Side-chain preferences of a minibinder against a DUF2634 domain-containing protein

The binder covers a broad, largely hydrophobic surface of a DUF2634 domain-containing protein from the Terrabacteria group. Helices rich in methionine, leucine and glutamine form most of this surface, which extends onto a strand and loop near the C-terminus. The binder meets it with three helices.

Target sequence: MANKALFKDLIYDEDGNRVETAVVGHDMFYVVDDAGFKRHIDADQVDRQVLSIFLQQLEENKDIAVEQALRMMGKDDLFTKAAIDAQINNIDMDQIIAQGIPAQARDMMGMMGFRITINFHGEVIDIAQPTIPDDEL

Starting binder sequence: NPGLTEKERVRRAFMNGYEQMILLGPALARMKGIDPMEDPIWKLKRFASLLENKPFFKSEKIKKRFVKKAREFIEKIEKEQQ

Computed backbone of the complex, before any changes:
Amino acid sequence: MANKALFKDLIYDEDGNRVETAVVGHDMFYVVDDAGFKRHIDADQVDRQVLSIFLQQLEENKDIAVEQALRMMGKDDLFTKAAIDAQINNIDMDQIIAQGIPAQARDMMGMMGFRITINFHGEVIDIAQPTIPDDEL
Amino acid sequence: NPGLTEKERVRRAFMNGYEQMILLGPALARMKGIDPMEDPIWKLKRFASLLENKPFFKSEKIKKRFVKKAREFIEKIEKEQQ
């Protein structure tokens, strides 16, 4: 699949420019400009860093995540709770990467202000969220 | 956490919403008999609902603004789905 860049169009460089993607062979890359030199960073490398950050935060707030998932399922029985708990405990990063994020979800994330900033080594240095406009400096 | 600024509360609300949508959404959709890749709208509606029902926002005005923005996007996608 040519579009295995999980966070396509959501990646930015340190100058605030949107990072493009490229396909080389069977692999997807984020292309970062380093003073005129195009660095091809394995999309898998960046995507795993972001997912690891998400997973760590989810695990740290597991009880809240379970409660919220129960509310969204419209159920509060012990079997549903156990199933959700098992899903959190067995999240498979490879499976998430293989399935990808639907383009509509990526579009909503970008429209809401989500962006990931990487350096030219492909290290995630910031994950931005919606800015409260004008307000709380 | 009562010491957080509203900016930080918004950041946590969105981060939590994205984490659940991306990490848990597929499994939850399948538990309801929904294919998450063939019906991404369910995931987006779940995200909007999480924003609305989360205790992260201190300001109802700011919460309503973001929830409205998300729901308007979902309505746009629903019109384009066919």

All structures here are predictions, and the binding outcomes are computed from them rather than measured. Every mutation is in the binder, and each mutant is made from and compared with the template, the best design up to that point.

1. E6D reduces predicted binding. In the first helix, E6 only grazes target I132, and the shorter aspartate keeps no stable contact. A distant hydrogen bond from binder K69 to the backbone of target M111 also disappears, but these changes offer no clear explanation. The starting design remains the template.

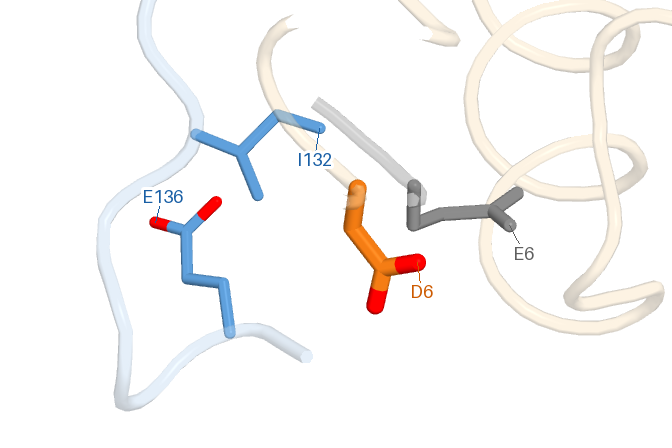
E6D near target I132 and E136, with the old side chain in gray, the new one in orange and target residues in blue. Here and below, any dashes link polar atoms that lie close in one sampled model; the text counts only contacts that most of the models share.

2. Together, M15F, I22L and F73W are predicted to weaken binding greatly. In the template, M15 and I22 both lie against target F54, while F73 in the third helix covers target D107, M108 and M111. The mutant cannot be placed reliably on the target, so its contacts are unknown and no single mutation can be blamed.

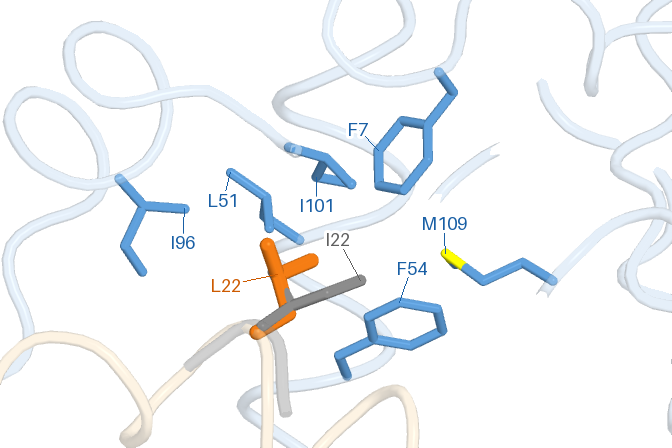
I22L among target F7, L51, F54, I96, I101 and M109.

3. M31R leaves predicted binding essentially unchanged. Either side chain, late in the first helix, rests on target M73, suggesting that the aliphatic stem of arginine can stand in for methionine. The mutation is not retained.

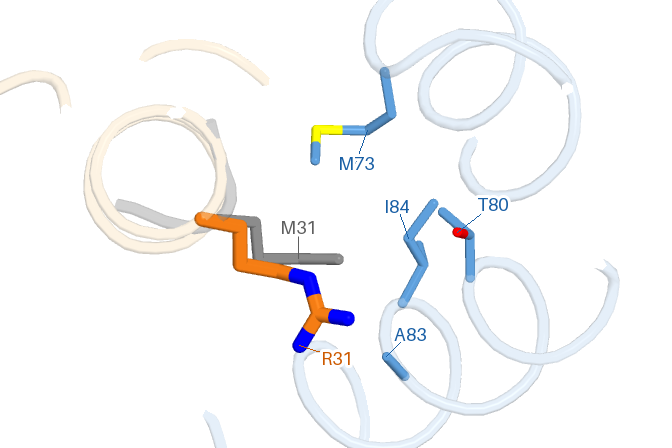
M31R with target M73, T80, A83 and I84.

4. E19A improves predicted binding. The first-helix glutamate lies against target F54 and Q57, whereas alanine touches only F54, which binder Y18 now also reaches. Removing a charge beside an aromatic ring probably lowers the cost of excluding water from this patch. This mutant becomes the template.

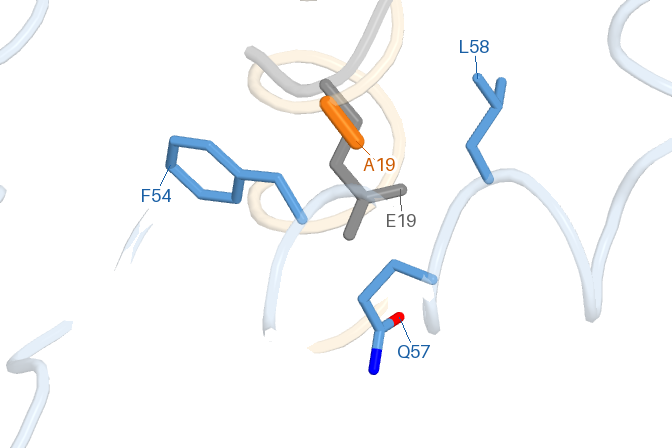
E19A beside target F54, Q57 and L58.

5. With K32M, P36L and L44Q, predicted binding is reduced. Position 32 stays against target M73, and loop position 36 remains peripheral. In the second helix, Q44 gains a hydrogen bond to the backbone of target Q104 but gives up leucine's contact with target A105. A polar amide may suit this site poorly, although its effect is not isolated.

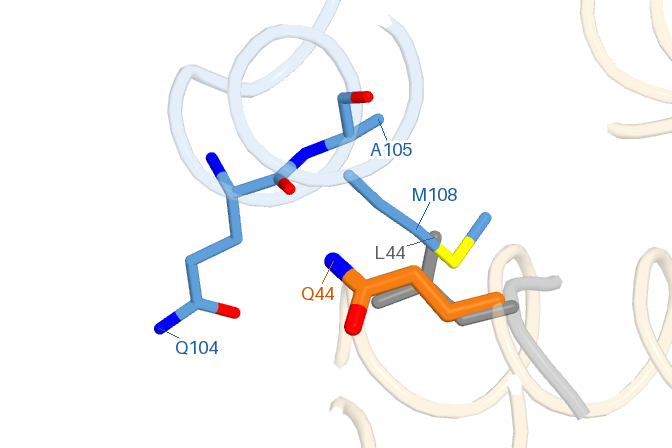
L44Q with target Q104, A105 and M108.

6. F56I is predicted to weaken binding. From a binder loop, phenylalanine reaches target N61, while isoleucine finds no lasting partner. The smaller, branched side chain probably cannot span the same distance. Binder R11 also loses its hydrogen bond to the backbone of target I127.

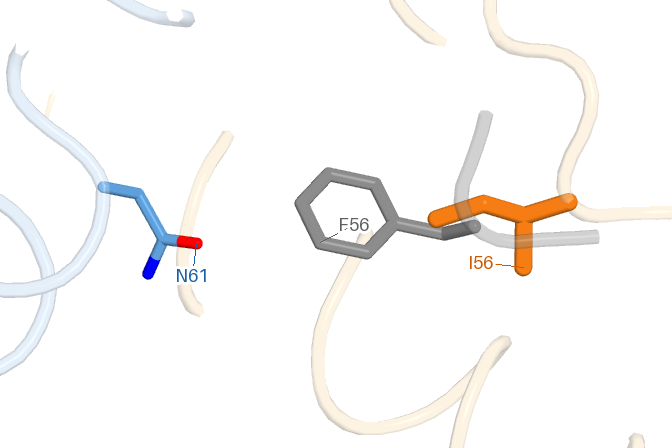
F56I near target N61.

7. Combining N16Q, Y18F and F66T sharply reduces predicted binding. Q16 gains a hydrogen bond to target N61, and F18 keeps the tyrosine's partners. T66, however, loses the third-helix ring's contacts with target M112 and P130, and the salt bridge from binder R65 to target E136 disappears. Uncovering the hydrophobic patch is a plausible cause, though the mutations are not separated here.

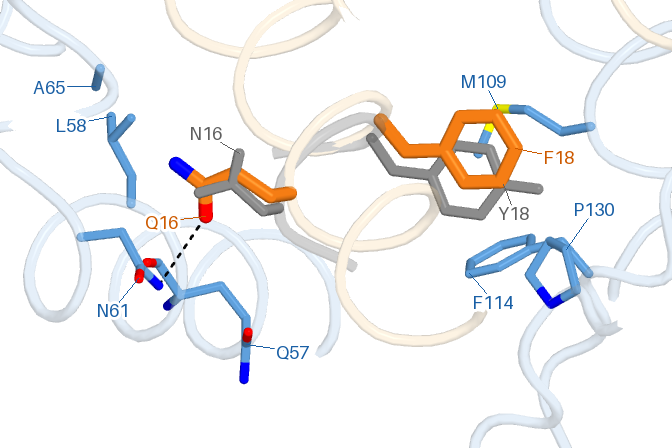
Y18F and N16Q with target Q57, N61, M109, F114 and P130.

8. The mutant carrying L28Y, R46W and L50K has reduced predicted binding. L28 touches target A69, and tyrosine adds target M72, M73 and I84. Positions 46 and 50 stay against target M72 and Q68, respectively. The contacts do not explain the decline, and touching more residues need not mean a better fit.

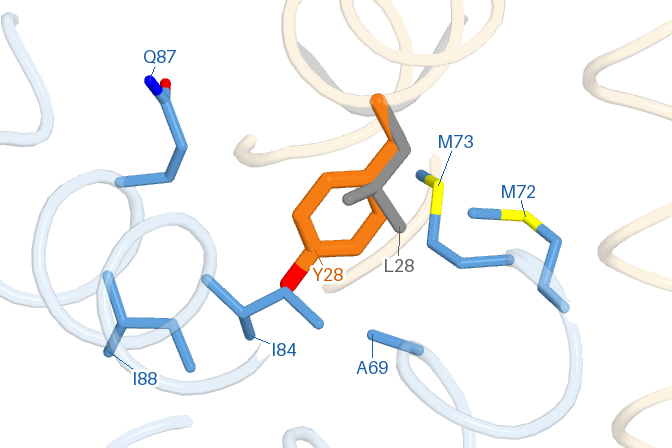
L28Y among target A69, M72, M73, I84, Q87 and I88.

9. Y18F, L23Y and I74R together are predicted to weaken binding greatly. L23 occupies a hydrophobic pocket formed by target F54, L55, L58 and I91. Tyrosine reaches further, to target I96, and hydrogen-bonds to the backbone of target L51, while R74 loses isoleucine's marginal contact with target M108. Crowding of the pocket or the new third-helix charge could be responsible.

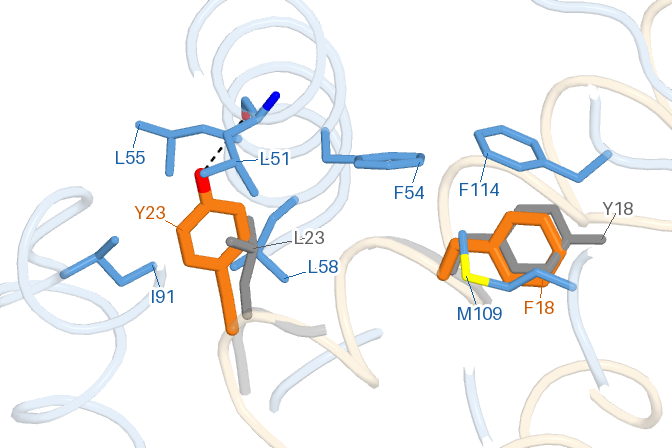
L23Y and Y18F with target L51, F54, L55, L58, I91, M109 and F114.

10. Y18F alone leaves predicted binding about the same. Both rings contact target F54, M109 and F114, so the hydroxyl appears dispensable. This points to the accompanying mutations as the source of the large losses in mutants 7 and 9. The template still carries only E19A.

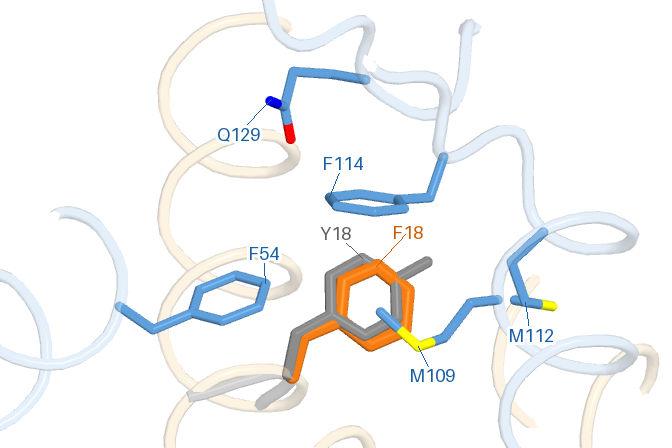
Y18F with target F54, M109, M112, F114 and Q129.

11. L23V, L50N and K69E jointly improve predicted binding. V23 remains in the pocket, exchanging target L55 for I96. In the second helix, N50 keeps leucine's contact with target Q68 and adds a hydrogen bond involving the backbone. In the third, E69 largely withdraws from target M111 and M112. A better polar match at position 50 may help, as may removing lysine from the methionines. All three mutations enter the template.

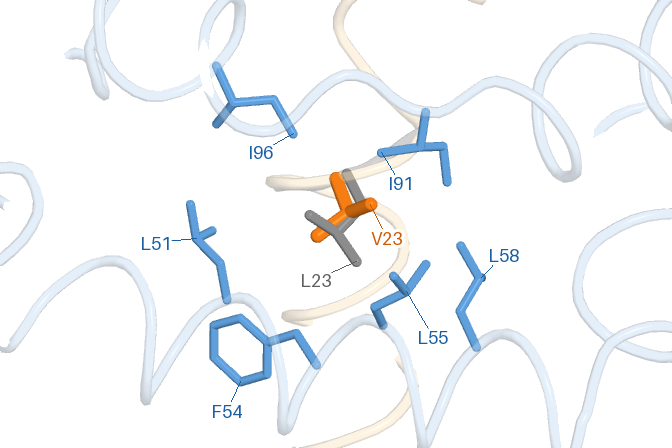
L23V among target L51, F54, L55, L58, I91 and I96.

12. The reversion V23L has no appreciable effect on predicted binding. Leucine regains target L55 and releases I96, so the pocket seems to accept either aliphatic residue. The preceding gain therefore probably comes from L50N, K69E or both. The template keeps V23.

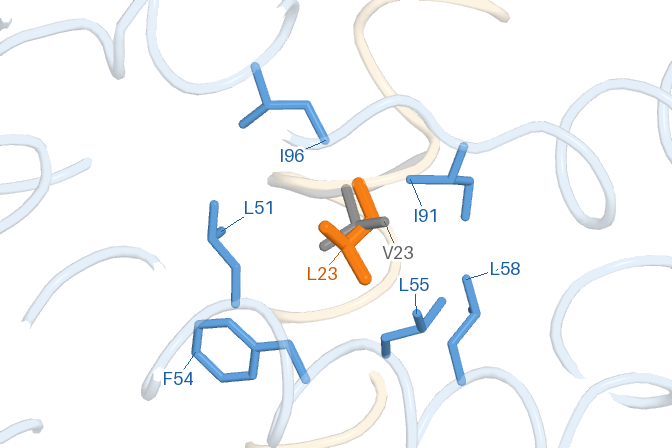
V23L among target L51, F54, L55, L58, I91 and I96.

13. V23L combined with R46Y and I77L is predicted to strengthen binding. L23 again reaches target L55, while Y46 and L77 keep their predecessors' partners, target M72 and Q104. Binder L28 and W42 both gain contact with target M73. Since V23L alone is neutral, the other mutations are the likelier contributors, perhaps through favorable packing of tyrosine against methionine. This mutant becomes the template.

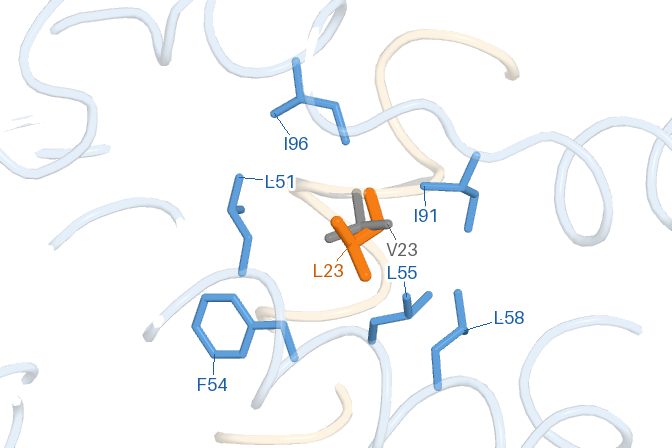
V23L with target L51, F54, L55, L58, I91 and I96 around it.

14. With F14H, N16F and F66W, predicted binding is essentially unchanged. H14 keeps target P130 but loses M112 and Q129. Position 16, previously marginal, now lies along the target from Q57 to A65, and W66 adds target I132 to the existing M112 and P130 contacts. Gains and losses may cancel, and the template is kept.

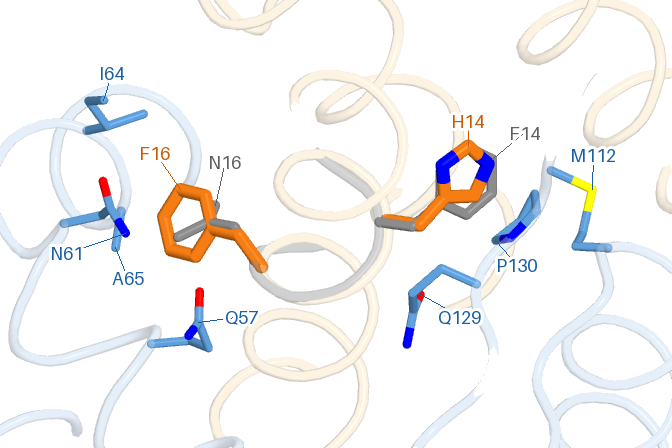
N16F and F14H with target Q57, N61, I64, A65, M112, Q129 and P130.

15. M15F, M37D and K43E make little difference to predicted binding. F15 retains target Q57 and I127 but loses F54 and Q129, and both acidic residues largely release the target loop around P102, suggesting that these contacts are not essential. Tolerance of M15F here also casts suspicion on I22L or F73W in mutant 2, although the backgrounds differ.

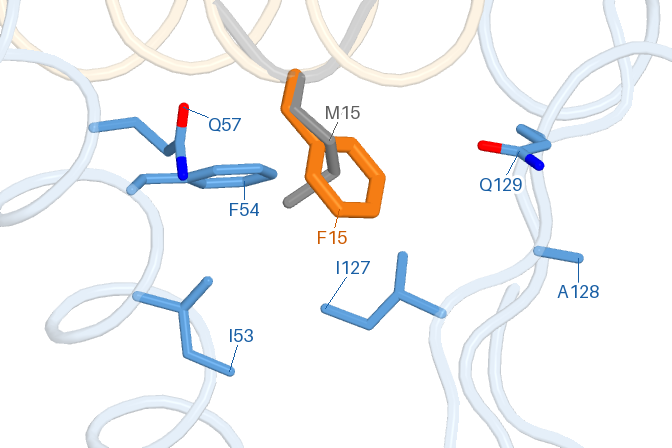
M15F beside target I53, F54, Q57, I127, A128 and Q129.

16. M15L, M37E and Q81R leave predicted binding about level with the template. L15 holds target F54 and Q57 while losing I127 and Q129. E37 only brushes target Q99, where methionine also covers G100 and P102, and position 81 has no persistent contact in either form. None of these mutations is carried forward.

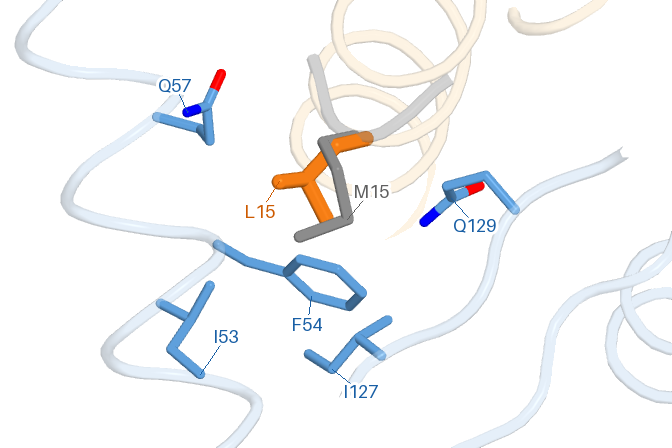
M15L beside target I53, F54, Q57, I127 and Q129.

The best design overall is mutant 13, whose predicted binding is greatly improved over the start and whose interface is modelled with confidence. It carries E19A, R46Y, L50N, K69E and I77L, with leucine restored at position 23.

Final binder sequence: NPGLTEKERVRRAFMNGYAQMILLGPALARMKGIDPMEDPIWKLKYFASNLENKPFFKSEKIKKRFVKEAREFIEKLEKEQQ

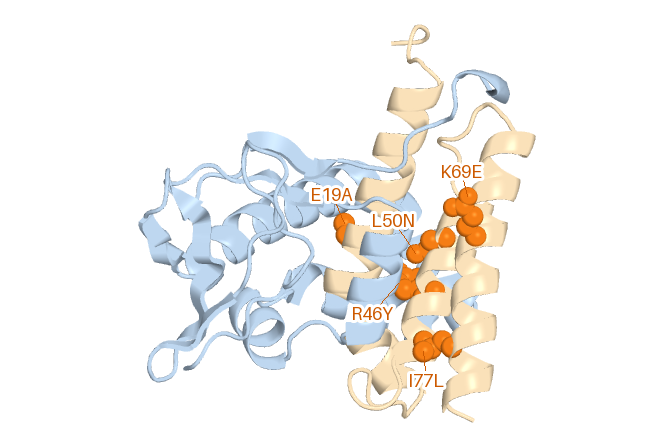
The whole final complex, with the target in pale blue, the binder in pale orange and side chains that differ from the start as orange spheres.

Against this target, the predictions favor a hydrophobic face on the binder's first helix. It places a small, uncharged residue at 19 against target F54, tyrosine or phenylalanine at 18 against target M109 and F114, and leucine or valine at 23 in the pocket lined by target L58 and I91. Binder I22 bridges target F54 and M109. Beyond this helix, the favored designs keep phenylalanine at 56, leucine at 44 and aromatic rings at 66 and 73 over the target's methionine-rich surface. They also place tyrosine at 46 on target M72 and asparagine at 50 on target Q68, alongside binder E69 and L77, although these four are supported only in combinations. Positions 15, 31 and 37 appear more permissive.

The predictions disfavor a charged glutamate at 19, aspartate at 6 and isoleucine at 56. Less certainly, because the evidence comes from combined mutations, they argue against tyrosine at 23, polar residues at 44 and 66, and the grouping of L28Y, R46W and L50K. Added contacts or hydrogen bonds do not by themselves ensure stronger predicted binding.